The target was a YlxR domain-containing protein from Actinomycetes: MRTCVGCRQCRPAAELVRLVADTGVNPPVVVIDHRKTMSGRGAWLHPDPECLGLAVQRKAFVRAFRIGGLTVDSDLLMREIESVATQRGRHKPATEEQVAEDMSTP

The starting binder was an antibody Fv: VH: QVQLVQSGAEVKKPGSSVKVSCKASGYTFDRSAISWVRQAPGQGLEWIGGIIIYYGTVNYNAKFQGRVTITVDKSTTTAYMELSSLRSEDTAVYFCARYRFYFLSGPMAVWGQGTTVTVSS VL: DIQMTQSPSSLSASVGDRVTITCKASQSVVWLLAWYQQKPGKAPKFLIYAASRLYSGVPDRFSGSGSGTDFTLTISSLQPEDFATYFCQQTLQLPSTFGQGTKLEIK

Predicted complex (target, then binder):
Amino acid sequence: MRTCVGCRQCRPAAELVRLVADTGVNPPVVVIDHRKTMSGRGAWLHPDPECLGLAVQRKAFVRAFRIGGLTVDSDLLMREIESVATQRGRHKPATEEQVAEDMSTP
Amino acid sequence: QVQLVQSGAEVKKPGSSVKVSCKASGYTFDRSAISWVRQAPGQGLEWIGGIIIYYGTVNYNAKFQGRVTITVDKSTTTAYMELSSLRSEDTAVYFCARYRFYFLSGPMAVWGQGTTVTVSS
Amino acid sequence: DIQMTQSPSSLSASVGDRVTITCKASQSVVWLLAWYQQKPGKAPKFLIYAASRLYSGVPDRFSGSGSGTDFTLTISSLQPEDFATYFCQQTLQLPSTFGQGTKLEIK
């Protein structure tokens, strides 16, 4: 279980994307850790434009990583979030569909 | 499958109170938020307030602070909105609505059918 | 509070027309903007969230655009069922606020 830094909802990590600060560049930049294998502090976010917008407005990445000069490219992150949502697009996004959660069938 | 079903129409006198219920079904009630929105005849939508059900945290539009109370009954998956000291300008259709997440600012994907409240002498 | 102002307040159009409705926020809402359709006597119907994403089941003749303060809803080819009132909503902060509505009528 991880907390989304946008909506602050606690959800299974599989529903979220992990973001990390890439300190290998100057200035450091927030990137998506697609394979969930990168070292360092992580922030967790629903791959959902609503949650990204909340996180950007609240400066959640700056607070989470506590790195001076950290760059947040919100347009790039939006495109990458949209890409993740498309790859998962056969499943209901967190806010888009109100379908039964029960996977059993008659 | 997800439904919000509201209580029936009310006719009220000025100075009285009204309590509208909103019965939720088809989803996990405690992992959501319920908002209340009203619409006066021929007018737009006005957010009254809402509740984050998991935390029990209530937020009201300042316009209604002191006159509105929003509560939930988790055992019956029902939300309530009570508006007191009714005036003729409180005549409106009252909607409950939900978003899937905990935050009340989000889009309102599921709406109740509305409850008409008429305040007249 | 964030005020949402829609333009126009009403318009007349014919089936097949392309129409555009605008929504302005009194301060930046990033892309946290939703659109709704409402027919008389009915609850609002969710159309678009995050300025440009269509809700499931919404026809692709509906599209949204914008970021910051200026937002647009476009219907590329009007159908008879599209004559309704349209509302925007900022989804950034409380109190949740809506535009005053745009009534789209048949010409």

The site centred on a target helix running from Pro49 to Gln57, with Glu50 contacted by both VH and VL. It also included Cys7 to Arg11 on the VH side, and Met78 and Glu82 on the VL side. Binder residues carry a VH or VL label, and numbering is sequential along each chain. All structures and binding changes came from computational prediction, not measurement.

## Variant 1

VH F103L was paired with VL Y55W. VH Phe103 had rested against target Cys7, Glu50 and Leu54, while VL Tyr55 grazed Glu97. Adding these substitutions was expected to weaken binding. The variant could not be placed reliably on the target, so no contacts explained the loss.

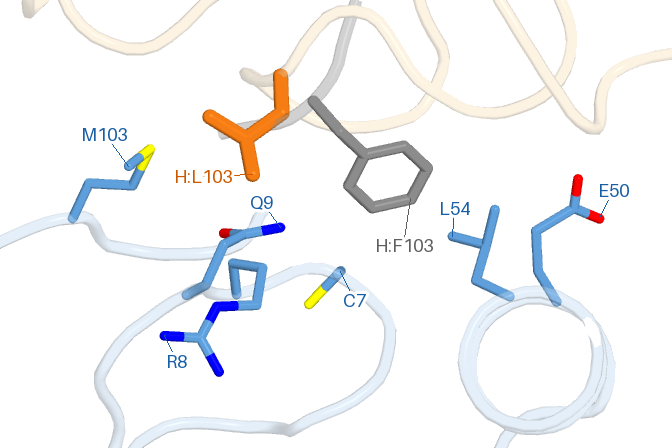
VH F103L, with the old side chain gray, the new one orange, and target residues including Cys7, Glu50 and Leu54 blue. The close-ups each come from a single predicted structure, whose polar contacts are dashed; only those that persist from model to model count as bonds in the text.

## Variant 2

VH F103N changed the same phenylalanine, alongside VL W31M. VL Trp31 had hydrogen-bonded to the target's Pro49 backbone and covered Leu52, Gly53, Ser74 and Met78. Introducing the pair lowered predicted affinity. No dependable pose emerged, though removing two aromatic rings plausibly cost packing.

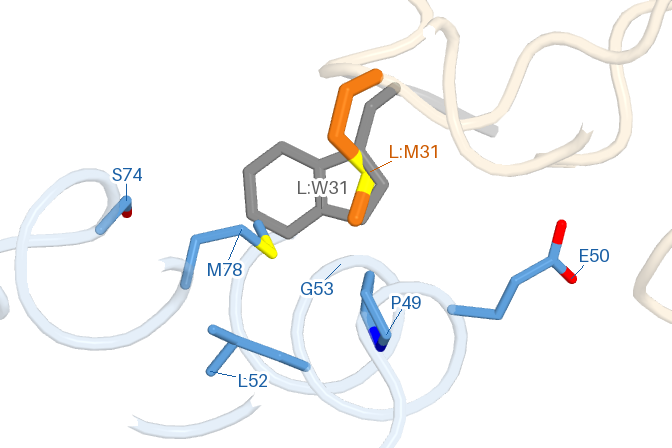
VL W31M beside target Pro49, Leu52, Gly53 and Met78.

## Variant 3

VH Y99K and V110L accompanied VL T91K. Of the original residues, only VL Thr91 had held a steady contact, a hydrogen bond to target Glu50. Relative to the parent sequence, modelled binding deteriorated sharply. The pose was uncertain, leaving the cause unresolved.

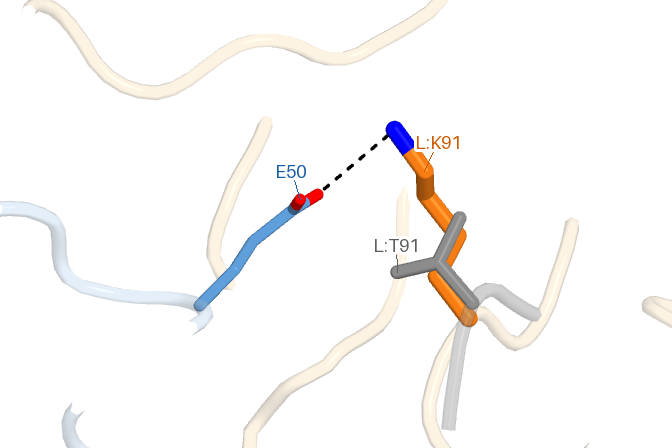
VL T91K beside target Glu50.

## Variant 4

VH F103H and VL Y55H replaced the rings near target Leu54 and Glu97, respectively. This variant's predicted affinity was higher, and it became the parent sequence. VH His103 touched only Leu54, and VL His55 had no steady partner, so the contacts did not explain the gain.

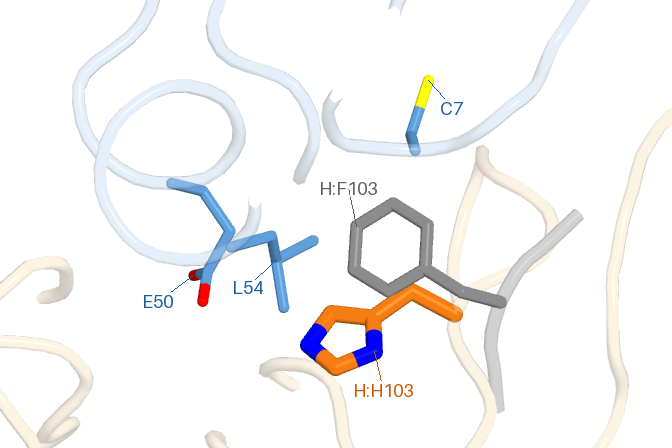
VH F103H beside target Cys7, Glu50 and Leu54.

## Variant 5

VH R100V and VL T91N replaced an arginine lying against target Glu97 and the threonine bonded to Glu50. With both in place, the binder was predicted to bind worse. VH Val100 merely brushed Ala94, VL Asn91 made no lasting contact, and the shifted pose separated VH Tyr102 from Gln9 and VH Pro107 from Glu50. Either substitution could have been responsible.

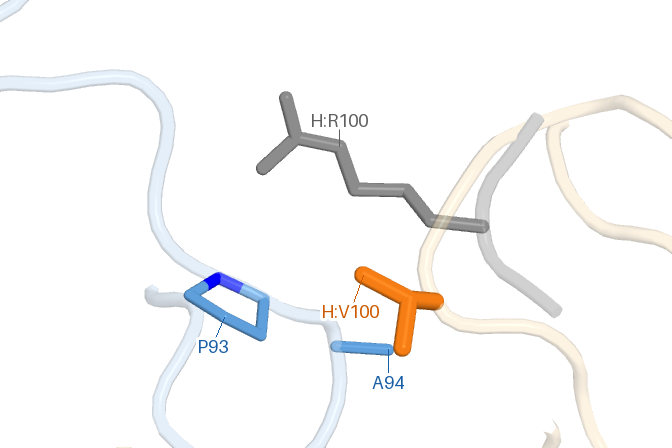
VH R100V near target Pro93 and Ala94, with the old binder laid onto the new pose.

## Variant 6

VH R31D reversed a positive charge in CDR-H1 that had sat close to target Arg11. As a result, computed affinity increased, and the substitution was carried forward. The pose adjusted and VH Asp31 formed a salt bridge with Arg11, probably turning repulsion into attraction.

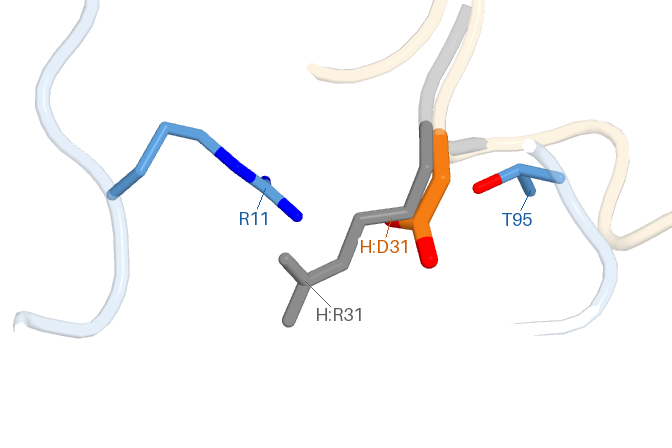
VH R31D near target Arg11 and Thr95, with the old binder laid onto the new pose.

## Variant 7

VH H103F restored phenylalanine where histidine now hydrogen-bonded to target Glu50 and leaned on Leu54. The substitution was expected to make binding weaker. VH Phe103 contacted Cys7, Glu50 and Leu54 but could not supply the hydrogen bond, which apparently mattered more than extra packing in this background.

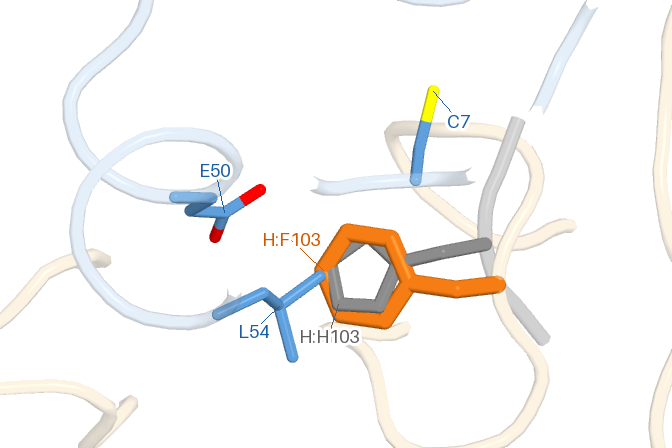
VH H103F beside target Cys7, Glu50 and Leu54.

## Variant 8

VH G106H added a side chain to a CDR-H3 glycine that had only skimmed target Glu50. Introducing it greatly lowered predicted affinity. VH His106 pressed against Glu50, the pose moved, and VH His103 lost its hold on that glutamate. Despite new contacts elsewhere, the added bulk seemed to displace a more useful interaction.

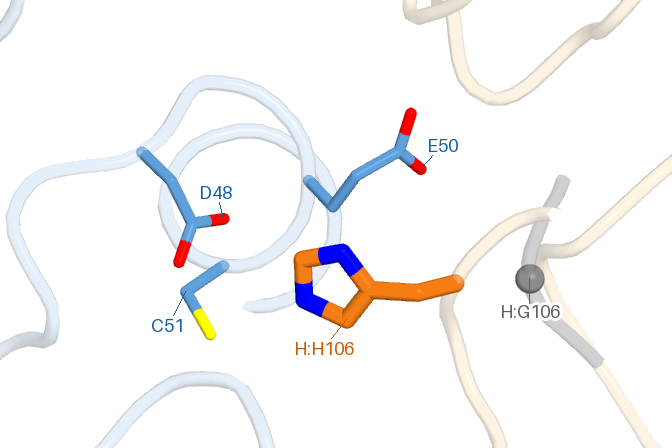
VH G106H beside target Asp48, Glu50 and Cys51.

## Variant 9

VL R53L replaced a CDR-L2 arginine that had formed a salt bridge with target Glu82. Relative to the parent sequence, modelled binding deteriorated. In a shifted pose, the leucine lay against Pro49 and Glu82, but nonpolar contact was probably a poor exchange for a polar partner to the carboxylate.

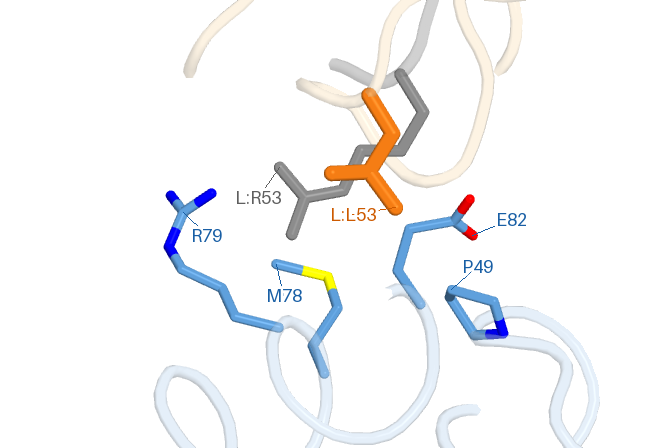
VL R53L beside target Pro49, Met78, Arg79 and Glu82.

## Variant 10

VH R100S and P107R were combined with VL R53M. The original residues had, respectively, grazed target Glu96, rested on Glu50 and paired with Glu82. Predicted affinity was about the same, and the parent sequence was retained. VH Arg107 formed salt bridges with Asp48 and Glu50, VH Ser100 had no steady partner, and VL Met53 touched Met78 and Glu82 without a charge pair. Gains and losses may have cancelled.

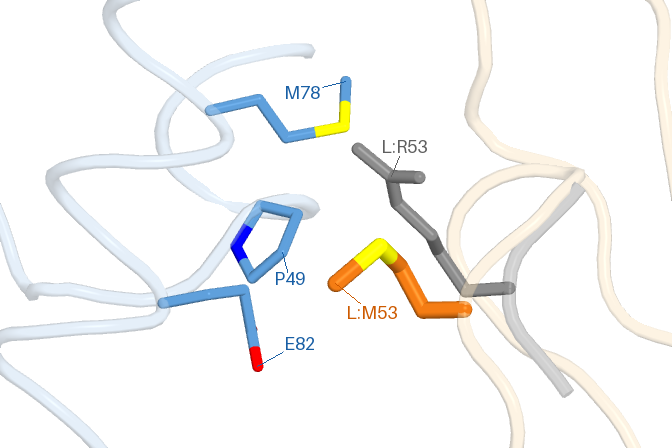
VL R53M beside target Pro49, Met78 and Glu82.

## Variant 11

VH F101R and H103F came with VL W31F. VH Phe101 had contacted target His46 and Asp48, while VH His103 bonded to Glu50 and VL Trp31 to the Pro49 backbone. With all three in place, the binder was predicted to bind worse. VH Arg101 gained a salt bridge to Asp48, but both hydrogen bonds vanished and VL Phe31 no longer reached Val56 or Ser74. Those losses plausibly outweighed the gain.

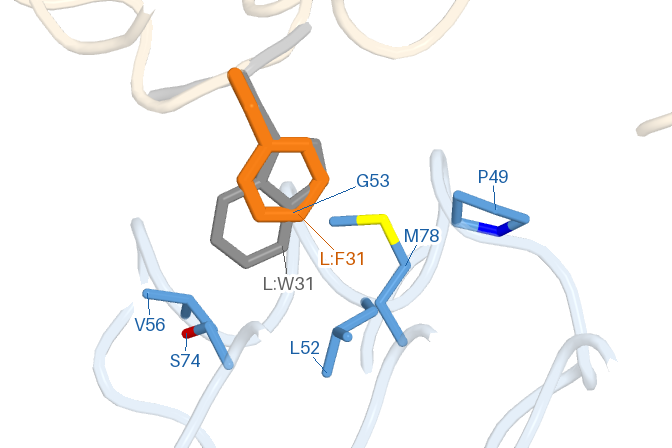
VL W31F beside target Pro49, Leu52, Val56, Ser74 and Met78.

## Variant 12

VH Y102E replaced a tyrosine that had lain across target Gln9 and Arg11, hydrogen-bonding to the latter. As a result, computed affinity decreased. The glutamate kept contact with Gln9 and formed a salt bridge with Arg11 as the pose shifted. A charge pair must repay the cost of shedding water, and this one apparently offered less than the ring had.

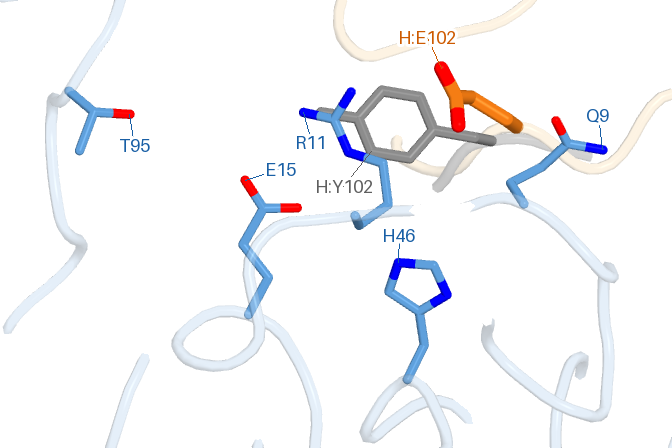
VH Y102E beside target Gln9, Arg11, Glu15 and His46.

## Variant 13

VL T91Y put a large ring in place of the threonine hydrogen-bonded to target Glu50. Adding it was expected to make binding much weaker. The tyrosine touched Glu50 without bonding to it, and in the altered pose VH His103 lost both Glu50 and Leu54. Together with the lysine and asparagine variants, this suggested a need for a short, well-placed hydroxyl.

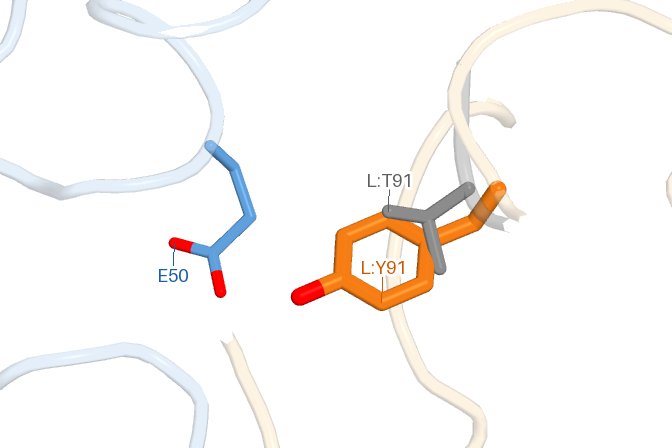
VL T91Y beside target Glu50.

## Variant 14

VH F101R and VL R53H changed the phenylalanine against target His46 and Asp48 and the arginine paired with Glu82. Introducing them raised predicted affinity, and both entered the parent sequence. VH Arg101 lay against Asp48, while VL His53 touched Pro49 and hydrogen-bonded to Glu82. The pose shifted, pairing VH Arg100 with Glu50 as VH His103 let go of it, and VH Tyr102 moved its hydrogen bond from Arg11 to Glu15. The benefit may have come from this wider rearrangement.

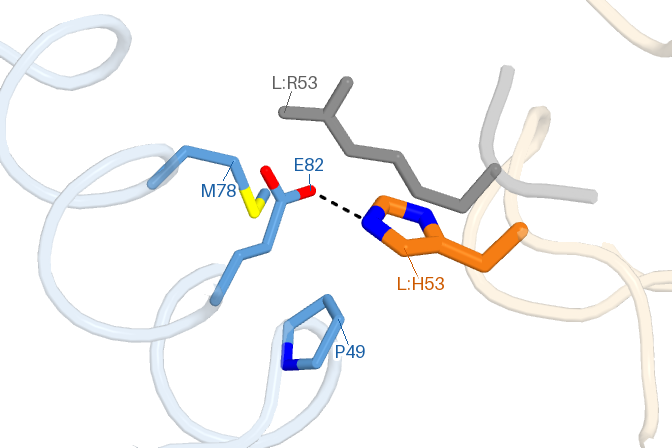
VL R53H beside target Pro49, Met78 and Glu82.

## Variant 15

VH A109V was paired with VL A50P. VH Ala109 had no steady partner, whereas VL Ala50 sat against target Pro49. Relative to the parent sequence, modelled binding deteriorated severely. The proline still touched Pro49 and the valine stayed out of contact, but the binder moved, breaking the salt bridges from VH Asp31 to Arg11 and VH Arg100 to Asp48. The damage therefore appeared to be indirect.

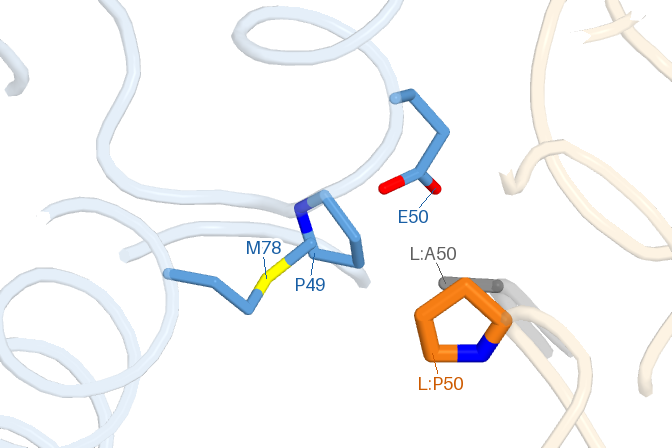
VL A50P beside target Pro49, Glu50 and Met78.

## Variant 16

VH R98F and P107I replaced an arginine with no lasting target contact and the proline resting on Glu50. This variant's predicted affinity was far lower. VH Ile107 still met Glu50 and VH Phe98 found no partner, but the pose changed and VH Arg100, Tyr102 and His103 lost contacts with target Glu50, Glu15 and Gln9, respectively. Either substitution might have reshaped CDR-H3.

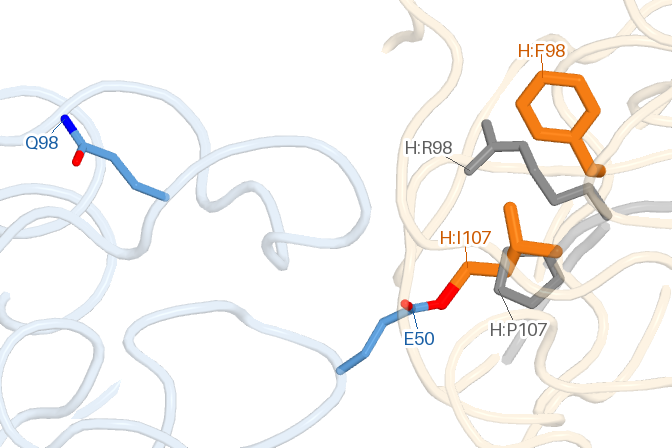
VH R98F and P107I with target Glu50 and Gln98.

## Variant 17

VH I52N, H103F and P107S were made together. VH Ile52 had brushed target Gln9, VH His103 now lay against Cys7 and Gln9, and VH Pro107 against Glu50. With these in place, the binder was predicted to bind better, and all three were kept. VH Asn52 hydrogen-bonded to Gln9 and VH Ser107 to Glu50, while VH Phe103 covered Cys7, Glu50 and Leu54. The new pose also bonded VH Tyr55 to the Arg8 backbone and VL Thr91 to Glu50. Phenylalanine may have fitted here because, unlike in variant 7, it displaced no hydrogen bond, although its own contribution was not isolated.

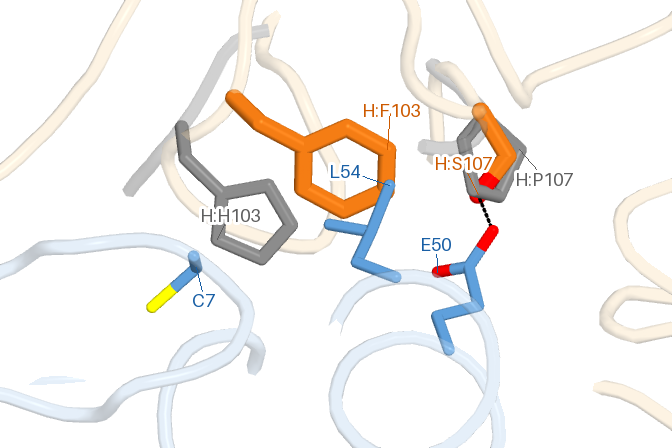
VH H103F and P107S near target Cys7, Glu50 and Leu54, with the old binder laid onto the new pose.

## The resulting design

Variant 17 was the best overall, with predicted binding far better than the starting binder's. It carried VH R31D, I52N, F101R and P107S, plus VL R53H and Y55H.

Its sequence was: VH: QVQLVQSGAEVKKPGSSVKVSCKASGYTFDDSAISWVRQAPGQGLEWIGGINIYYGTVNYNAKFQGRVTITVDKSTTTAYMELSSLRSEDTAVYFCARYRRYFLSGSMAVWGQGTTVTVSS VL: DIQMTQSPSSLSASVGDRVTITCKASQSVVWLLAWYQQKPGKAPKFLIYAASHLHSGVPDRFSGSGSGTDFTLTISSLQPEDFATYFCQQTLQLPSTFGQGTKLEIK

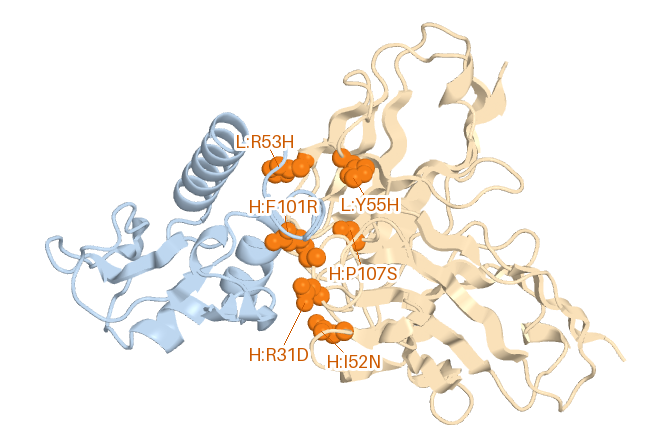
The final complex, with the target pale blue, the binder pale orange and side chains that differ from the start as orange spheres.

The predictions favored surrounding target Asp48 and Glu50 with positive charges and small hydrogen-bond donors, here VH Arg100, VH Arg101, VH Ser107 and VL Thr91. Around Arg11 and Gln9, they favored an acid at VH 31 but an aromatic ring at VH 102, with an amide at VH 52 in the best combination. Glu82 was best served by a polar partner at VL 53. Along the helix, VL Trp31 supplied both broad packing and a backbone hydrogen bond, while VH 103 suited histidine or phenylalanine, depending on its neighbours.

The predictions disfavored bulk near Glu50 at VH 106 and VL 91, and leucine opposite Glu82. Combinations that shrank VL Trp31, put proline at VL 50 or replaced VH Arg98 also fared poorly, though none of those changes was tested alone.